# Reading a minibinder interface on beta-hydroxyacyl-ACP dehydratase

Our target is beta-hydroxyacyl-ACP dehydratase from Dysosmobacter sp.: MLLIDEVNELIPGQRITATFWVDPAREIFKGHCPGAPVLPGVYTMEATAQATDLVLMTKPAYADKVPLFLGINNVKFRKKILPGDTLEIHAELLSERAKKAIATCKCAVYTAGDLAAETGVTIAMR

Our starting point is a 79-residue minibinder: QAFRVVIKHKDPKLRAEALLAYIRALDKLGASFGGKHRKEMEAILDKAEEIIRKDPGSEDAVRELMRLAEEMHRLAKEN

The site includes the target's opening loop and strand (Met1 to Ile11), a helix running through Leu54, Met57 and Thr58, and neighboring loops. The binder meets it with an N-terminal loop and helices 1 and 3. Every structure and binding outcome here is computed, and none is measured.

Replacements are always in the binder, and we compare each mutant with the current lead, the best design so far.

## p.Ala21Ile

We begin in helix 1, where Ala21 rests against target Thr58. Taken on its own, p.Ala21Ile appears to strongly disfavor predicted binding. No reliable complex emerges. Perhaps isoleucine, which branches close to the backbone, is too wide here.

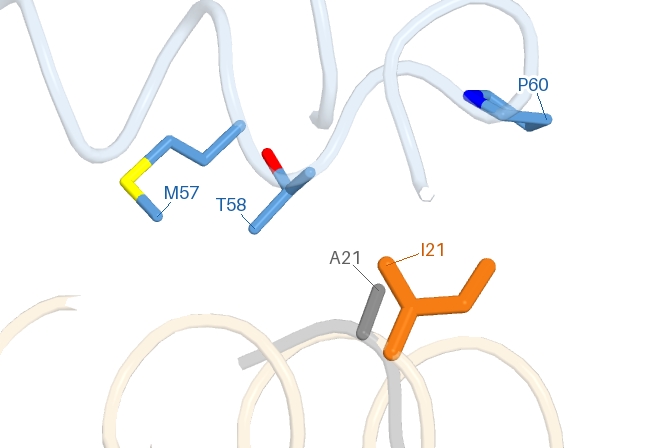
Here is p.Ala21Ile beside target Met57, Thr58 and Pro60, with the old side chain gray, the new orange and target residues blue. In every panel, a dashed line is a polar contact in that particular model; the text counts only contacts that most of the models share.

## p.Phe33Tyr/p.His73Phe

Phe33, in helix 1, contacts target Met1 and Leu2. His73, in helix 3, lies against target Leu2 and Ile4 and hydrogen-bonds to the Ile4 backbone. Consider p.Phe33Tyr/p.His73Phe, which is predicted to worsen binding greatly. Tyr33 gains a hydrogen bond to target Gln50, but Phe73 cannot make histidine's bond, and the binder shifts. Either replacement could be responsible.

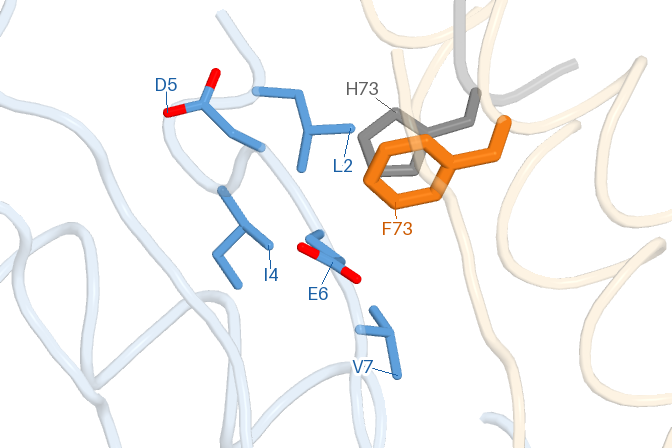
We see p.His73Phe near target Leu2, Ile4 and Asp5.

## p.Tyr22Trp

Tyr22, in helix 1, sits among target Val7, Leu10 and Leu54. When p.Tyr22Trp is applied, predicted binding weakens sharply. The binder finds no dependable placement, suggesting that this hydrophobic patch cannot accommodate the larger ring.

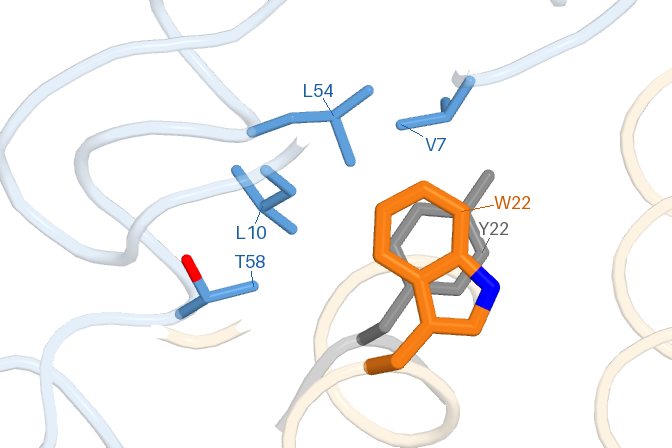
This is p.Tyr22Trp among target Val7, Leu10, Leu54 and Thr58.

## p.Arg4Gln/p.Ala21Ile

Loop residue Arg4 only grazes target Val7, while Ala21 meets target Thr58. Bearing p.Arg4Gln/p.Ala21Ile, the binder is expected to bind much less strongly. Again the pose is uncertain. Ile21 did that alone, so we learn little about Gln4.

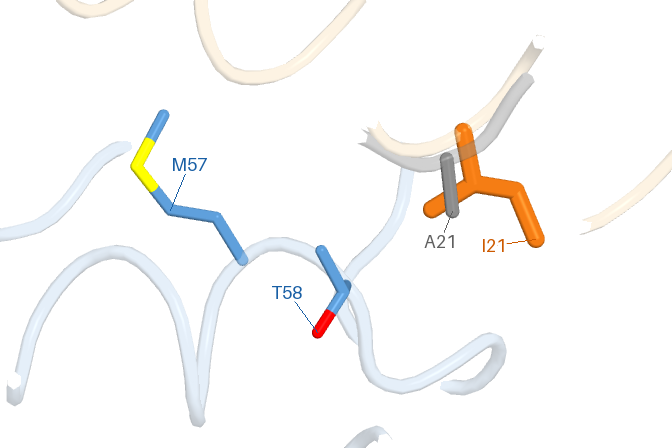
Here p.Ala21Ile appears with target Met57 and Thr58.

## p.Ala18Gly/p.Leu26Phe

Within helix 1, Ala18 contacts target Pro12, and Leu26 brushes target Leu2 and Leu54. For mutant p.Ala18Gly/p.Leu26Phe, predicted binding is diminished. Phe26 engages both leucines, but Gly18 loses its contact, as do binder Tyr22 with target Leu54 and binder His73 with target Leu2. The ring may crowd its neighbors, or glycine may loosen the helix.

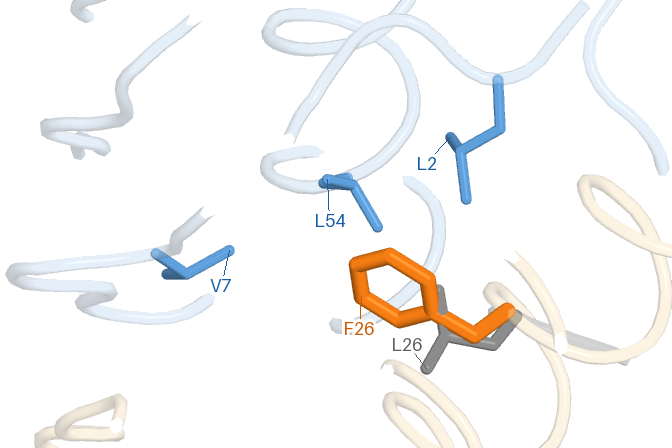
We see p.Leu26Phe near target Leu2, Val7 and Leu54.

## p.Ile7Trp

In the binder's loop, Ile7 leans on target Leu10. By itself, p.Ile7Trp appears roughly neutral for predicted binding. Trp7 merely skims target Asn8, so the original contact seems dispensable here. We keep isoleucine.

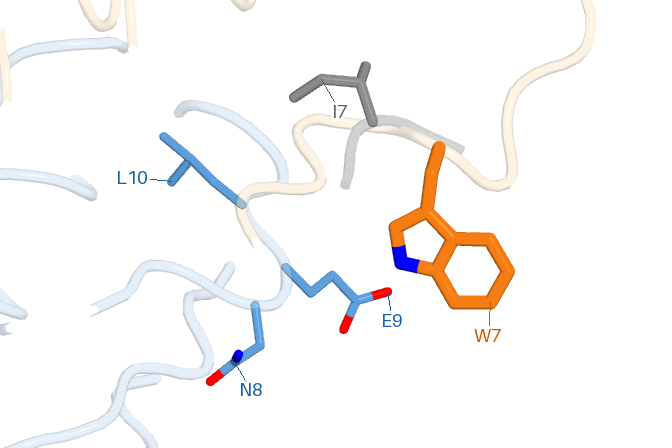
This is p.Ile7Trp beside target Asn8, Glu9 and Leu10.

## p.Lys77Glu

Lys77, in helix 3, forms a salt bridge with target Asp5, touches target Leu2 and hydrogen-bonds to its backbone. Consider p.Lys77Glu, which worsens modelled binding. Those interactions disappear, and the new negative charge near Asp5 probably adds repulsion.

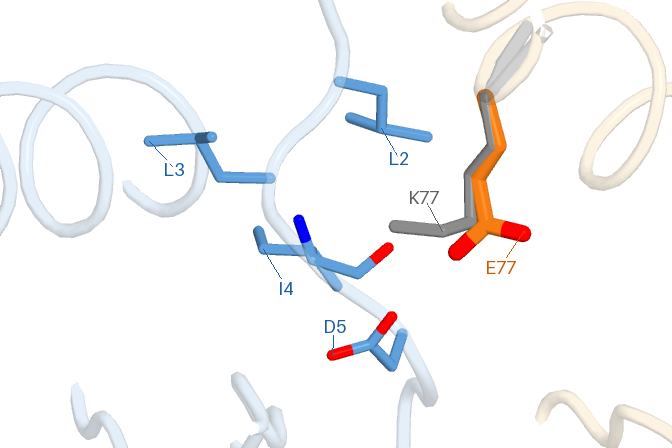
Here p.Lys77Glu faces target Leu2 through Asp5.

## p.Ala21Arg

Back to Ala21 and its contact with target Thr58. When p.Ala21Arg is applied, binding is predicted to strengthen. Arg21 keeps Thr58 and reaches target Pro60. Binder Ile7, Lys8 and Tyr22 also gain contacts, although a few others disappear. Unlike isoleucine, arginine is slender near the backbone, which may let it extend along the surface without crowding. This becomes the current lead.

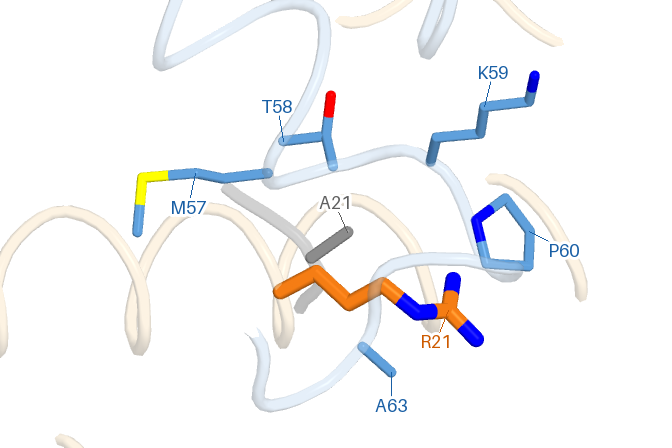
We see p.Ala21Arg near target Met57 through Pro60, and Ala63.

## p.His9Gln/p.Gly35Asp

His9 and Gly35 sit in binder loops, and neither touches the target consistently. Bearing p.His9Gln/p.Gly35Asp, the binder is predicted to bind more strongly. The new residues also lack lasting contacts, leaving the gain unexplained. We carry both forward with Arg21 as the current lead.

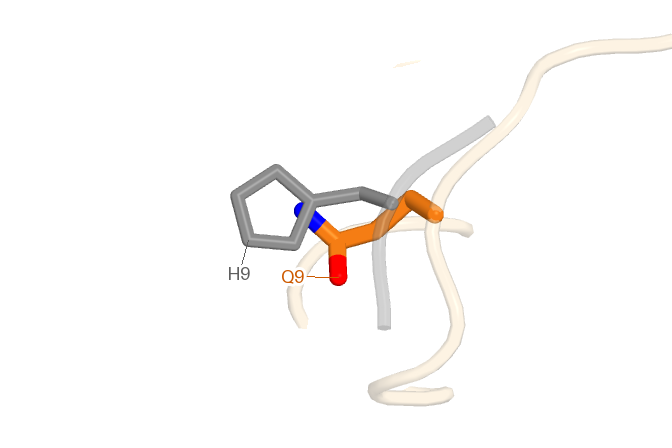
This is p.His9Gln, with no target residue close enough to draw.

## p.Val6Ile/p.Phe33Tyr

In the current lead, loop residue Val6 touches target Asn8 and makes backbone hydrogen bonds with target Val7 and Leu10. Phe33 covers target Met1 and Leu2. For mutant p.Val6Ile/p.Phe33Tyr, computed binding is diminished. These contacts survive and Tyr33 again bonds to target Gln50, while binder His73 loses touch with target Asp5. The cause is unclear, but an extra hydrogen bond guarantees nothing.

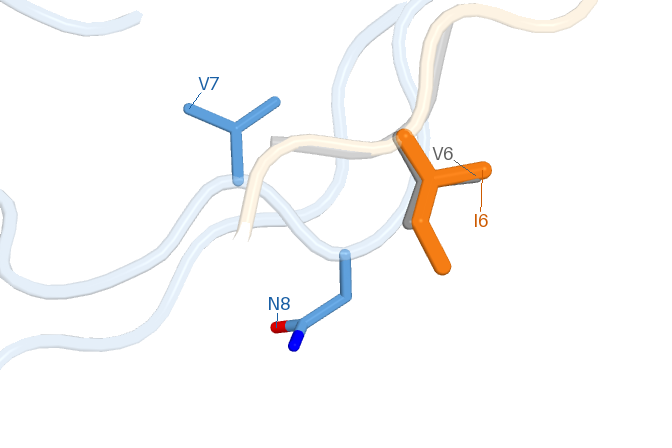
Here is p.Val6Ile beside target Val7 and Asn8.

## p.Ile7Lys/p.Phe33Ser

Ile7 now contacts target Leu10 and Pro12, while Phe33 meets target Met1 and Leu2. Taken together, p.Ile7Lys/p.Phe33Ser appears to heavily disfavor predicted binding. Lys7 only grazes target Glu9, Ser33 scarcely reaches Met1, and binder Val6 loses a backbone bond. Giving up two hydrophobic contacts at once is a plausible cause.

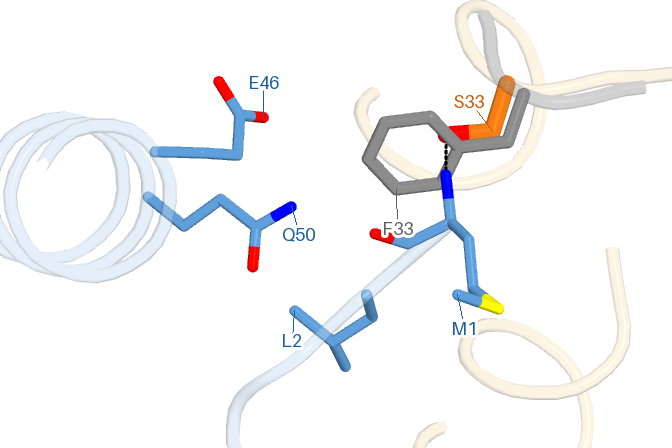
We see p.Phe33Ser near target Met1, Leu2, Glu46 and Gln50.

## p.Ala2Val/p.His73Tyr

Loop residue Ala2 skims target Asp5 and Glu6. His73 contacts target Leu2, Ile4 and Asp5, bonding to the Ile4 backbone. Consider p.Ala2Val/p.His73Tyr, which is expected to worsen binding substantially. Val2 stays peripheral. Tyr73 keeps histidine's contacts and adds a bond to the Asp5 backbone, though binder Lys77 no longer packs against Asp5. The contacts hardly explain so large a drop.

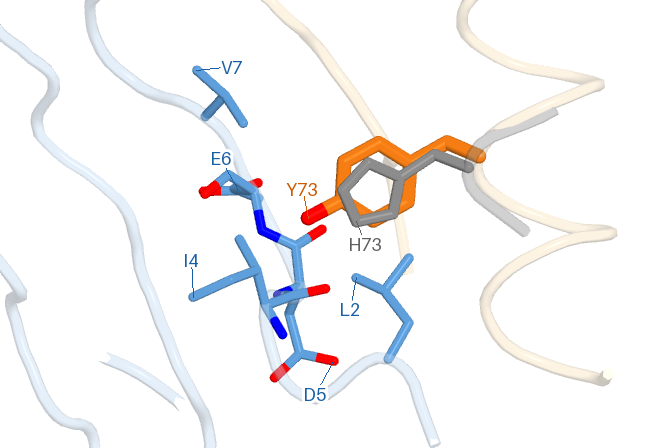
This is p.His73Tyr alongside target Leu2 and Ile4 through Val7.

## p.Ala25Glu/p.Phe33Leu

Ala25, in helix 1, lies against target Met57, and Phe33 against target Met1 and Leu2. When p.Ala25Glu/p.Phe33Leu is applied, modelled binding weakens drastically. No trustworthy pose remains. A charge at a snug hydrophobic contact could be costly, as could losing the ring.

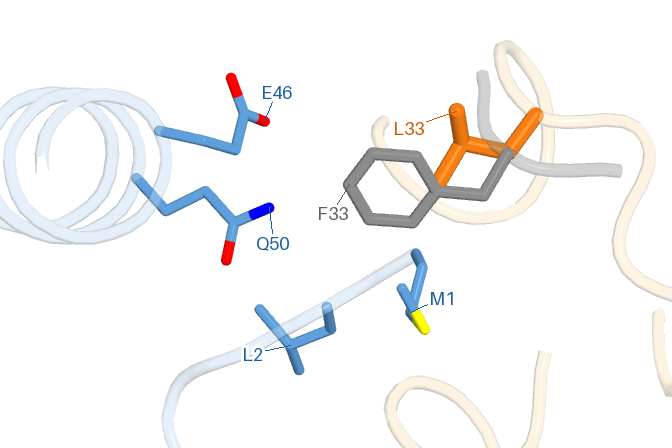
Here is p.Phe33Leu, overlaid on the earlier design's pose, near target Met1, Leu2, Glu46 and Gln50.

## p.Arg21Ala

Arg21 now spans target Thr58, Pro60 and Ala63 and hydrogen-bonds to the Thr58 backbone. Bearing p.Arg21Ala, the binder is predicted to bind less strongly. Alanine retains only the packing against Thr58, and binder Ile7 and Lys8 lose contacts too. This reversal supports the idea that arginine's reach helps seat the binder.

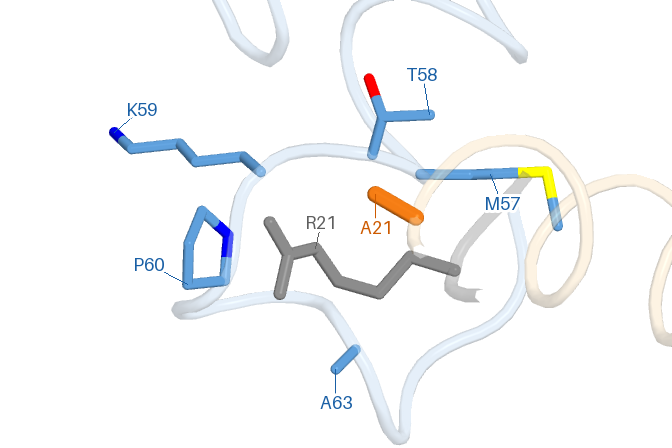
We see p.Arg21Ala near target Met57 through Pro60, and Ala63.

## p.Phe3Asn/p.His73Lys

Loop residue Phe3 brushes target Asp5 and Glu6, while His73 lies along target Leu2, Ile4 and Asp5. For mutant p.Phe3Asn/p.His73Lys, predicted binding is roughly preserved. Asn3 meets Glu6, and Lys73 gives up Leu2 and Ile4 but bonds to the Asp5 backbone. Binder Lys77 picks up the Ile4 backbone, while the binder's loop loses bonds to target Val7. Gains and losses may cancel, and the current lead stays.

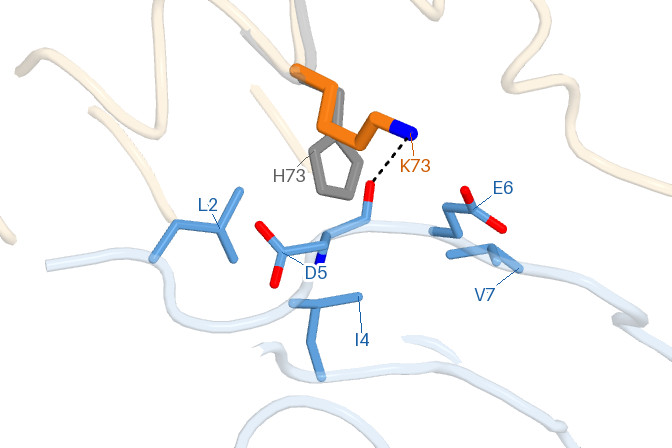
This is p.His73Lys alongside target Leu2 and Ile4 through Val7.

## p.Ala25Glu/p.Lys28Val

Ala25 and Lys28 both contact target Met57 from helix 1, and Lys28 also reaches target Val66. Taken as a pair, p.Ala25Glu/p.Lys28Val appears to strongly disfavor predicted binding. Glu25 touches target Leu54 and Met57 but approaches the negatively charged Asp53. Val28 hardly reaches Val66, and binder Tyr22 and Leu29 lose contacts. Repulsion and lost packing may both contribute.

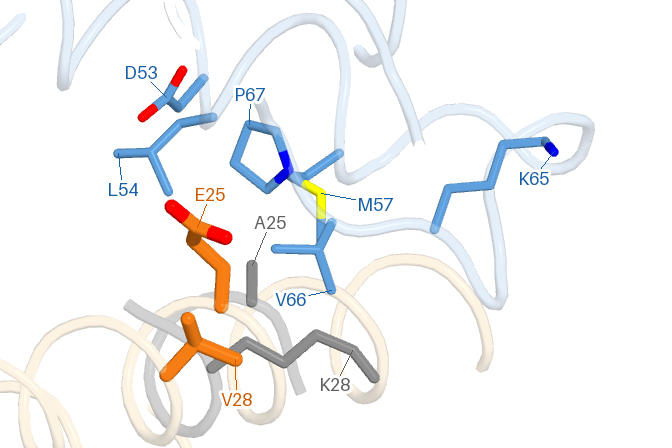
Here is p.Ala25Glu/p.Lys28Val near target Asp53, Leu54, Met57 and Val66.

## The resulting design and what the target wants

The best design carries p.His9Gln/p.Ala21Arg/p.Gly35Asp. It has a confidently modelled interface and far better predicted binding than the start.

Its sequence is: QAFRVVIKQKDPKLRAEALLRYIRALDKLGASFGDKHRKEMEAILDKAEEIIRKDPGSEDAVRELMRLAEEMHRLAKEN

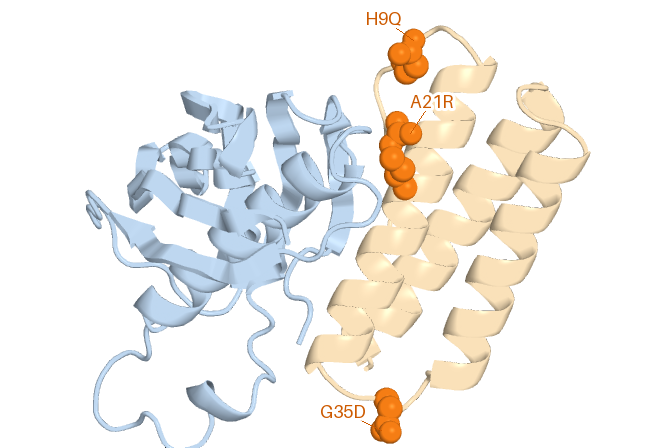
The whole final complex shows the target in pale blue, the binder in pale orange and side chains that differ from the start as orange spheres.

The predictions favor a binder loop that pairs with the target strand through the backbones of positions 4, 6 and 8. On helix 1, they favor long, flexible Arg21 reaching target Thr58 and Pro60, and Tyr22 fitting against target Val7, Leu10 and Leu54. On helix 3, they favor positive Lys77 opposite target Asp5.

From paired replacements, they more tentatively favor small Ala25 and long Lys28 at target Met57, Phe33 over target Met1 and Leu2, and a hydrogen-bond donor such as histidine or lysine at 73. Gln9 and Asp35 are favored together, for reasons unknown.

The predictions argue against isoleucine at 21, tryptophan at 22, acidic side chains near target Asp5 and probably Asp53, and possibly phenylalanine or tyrosine at 73. Above all, they favor judging the whole interface, because a new contact often accompanies losses elsewhere.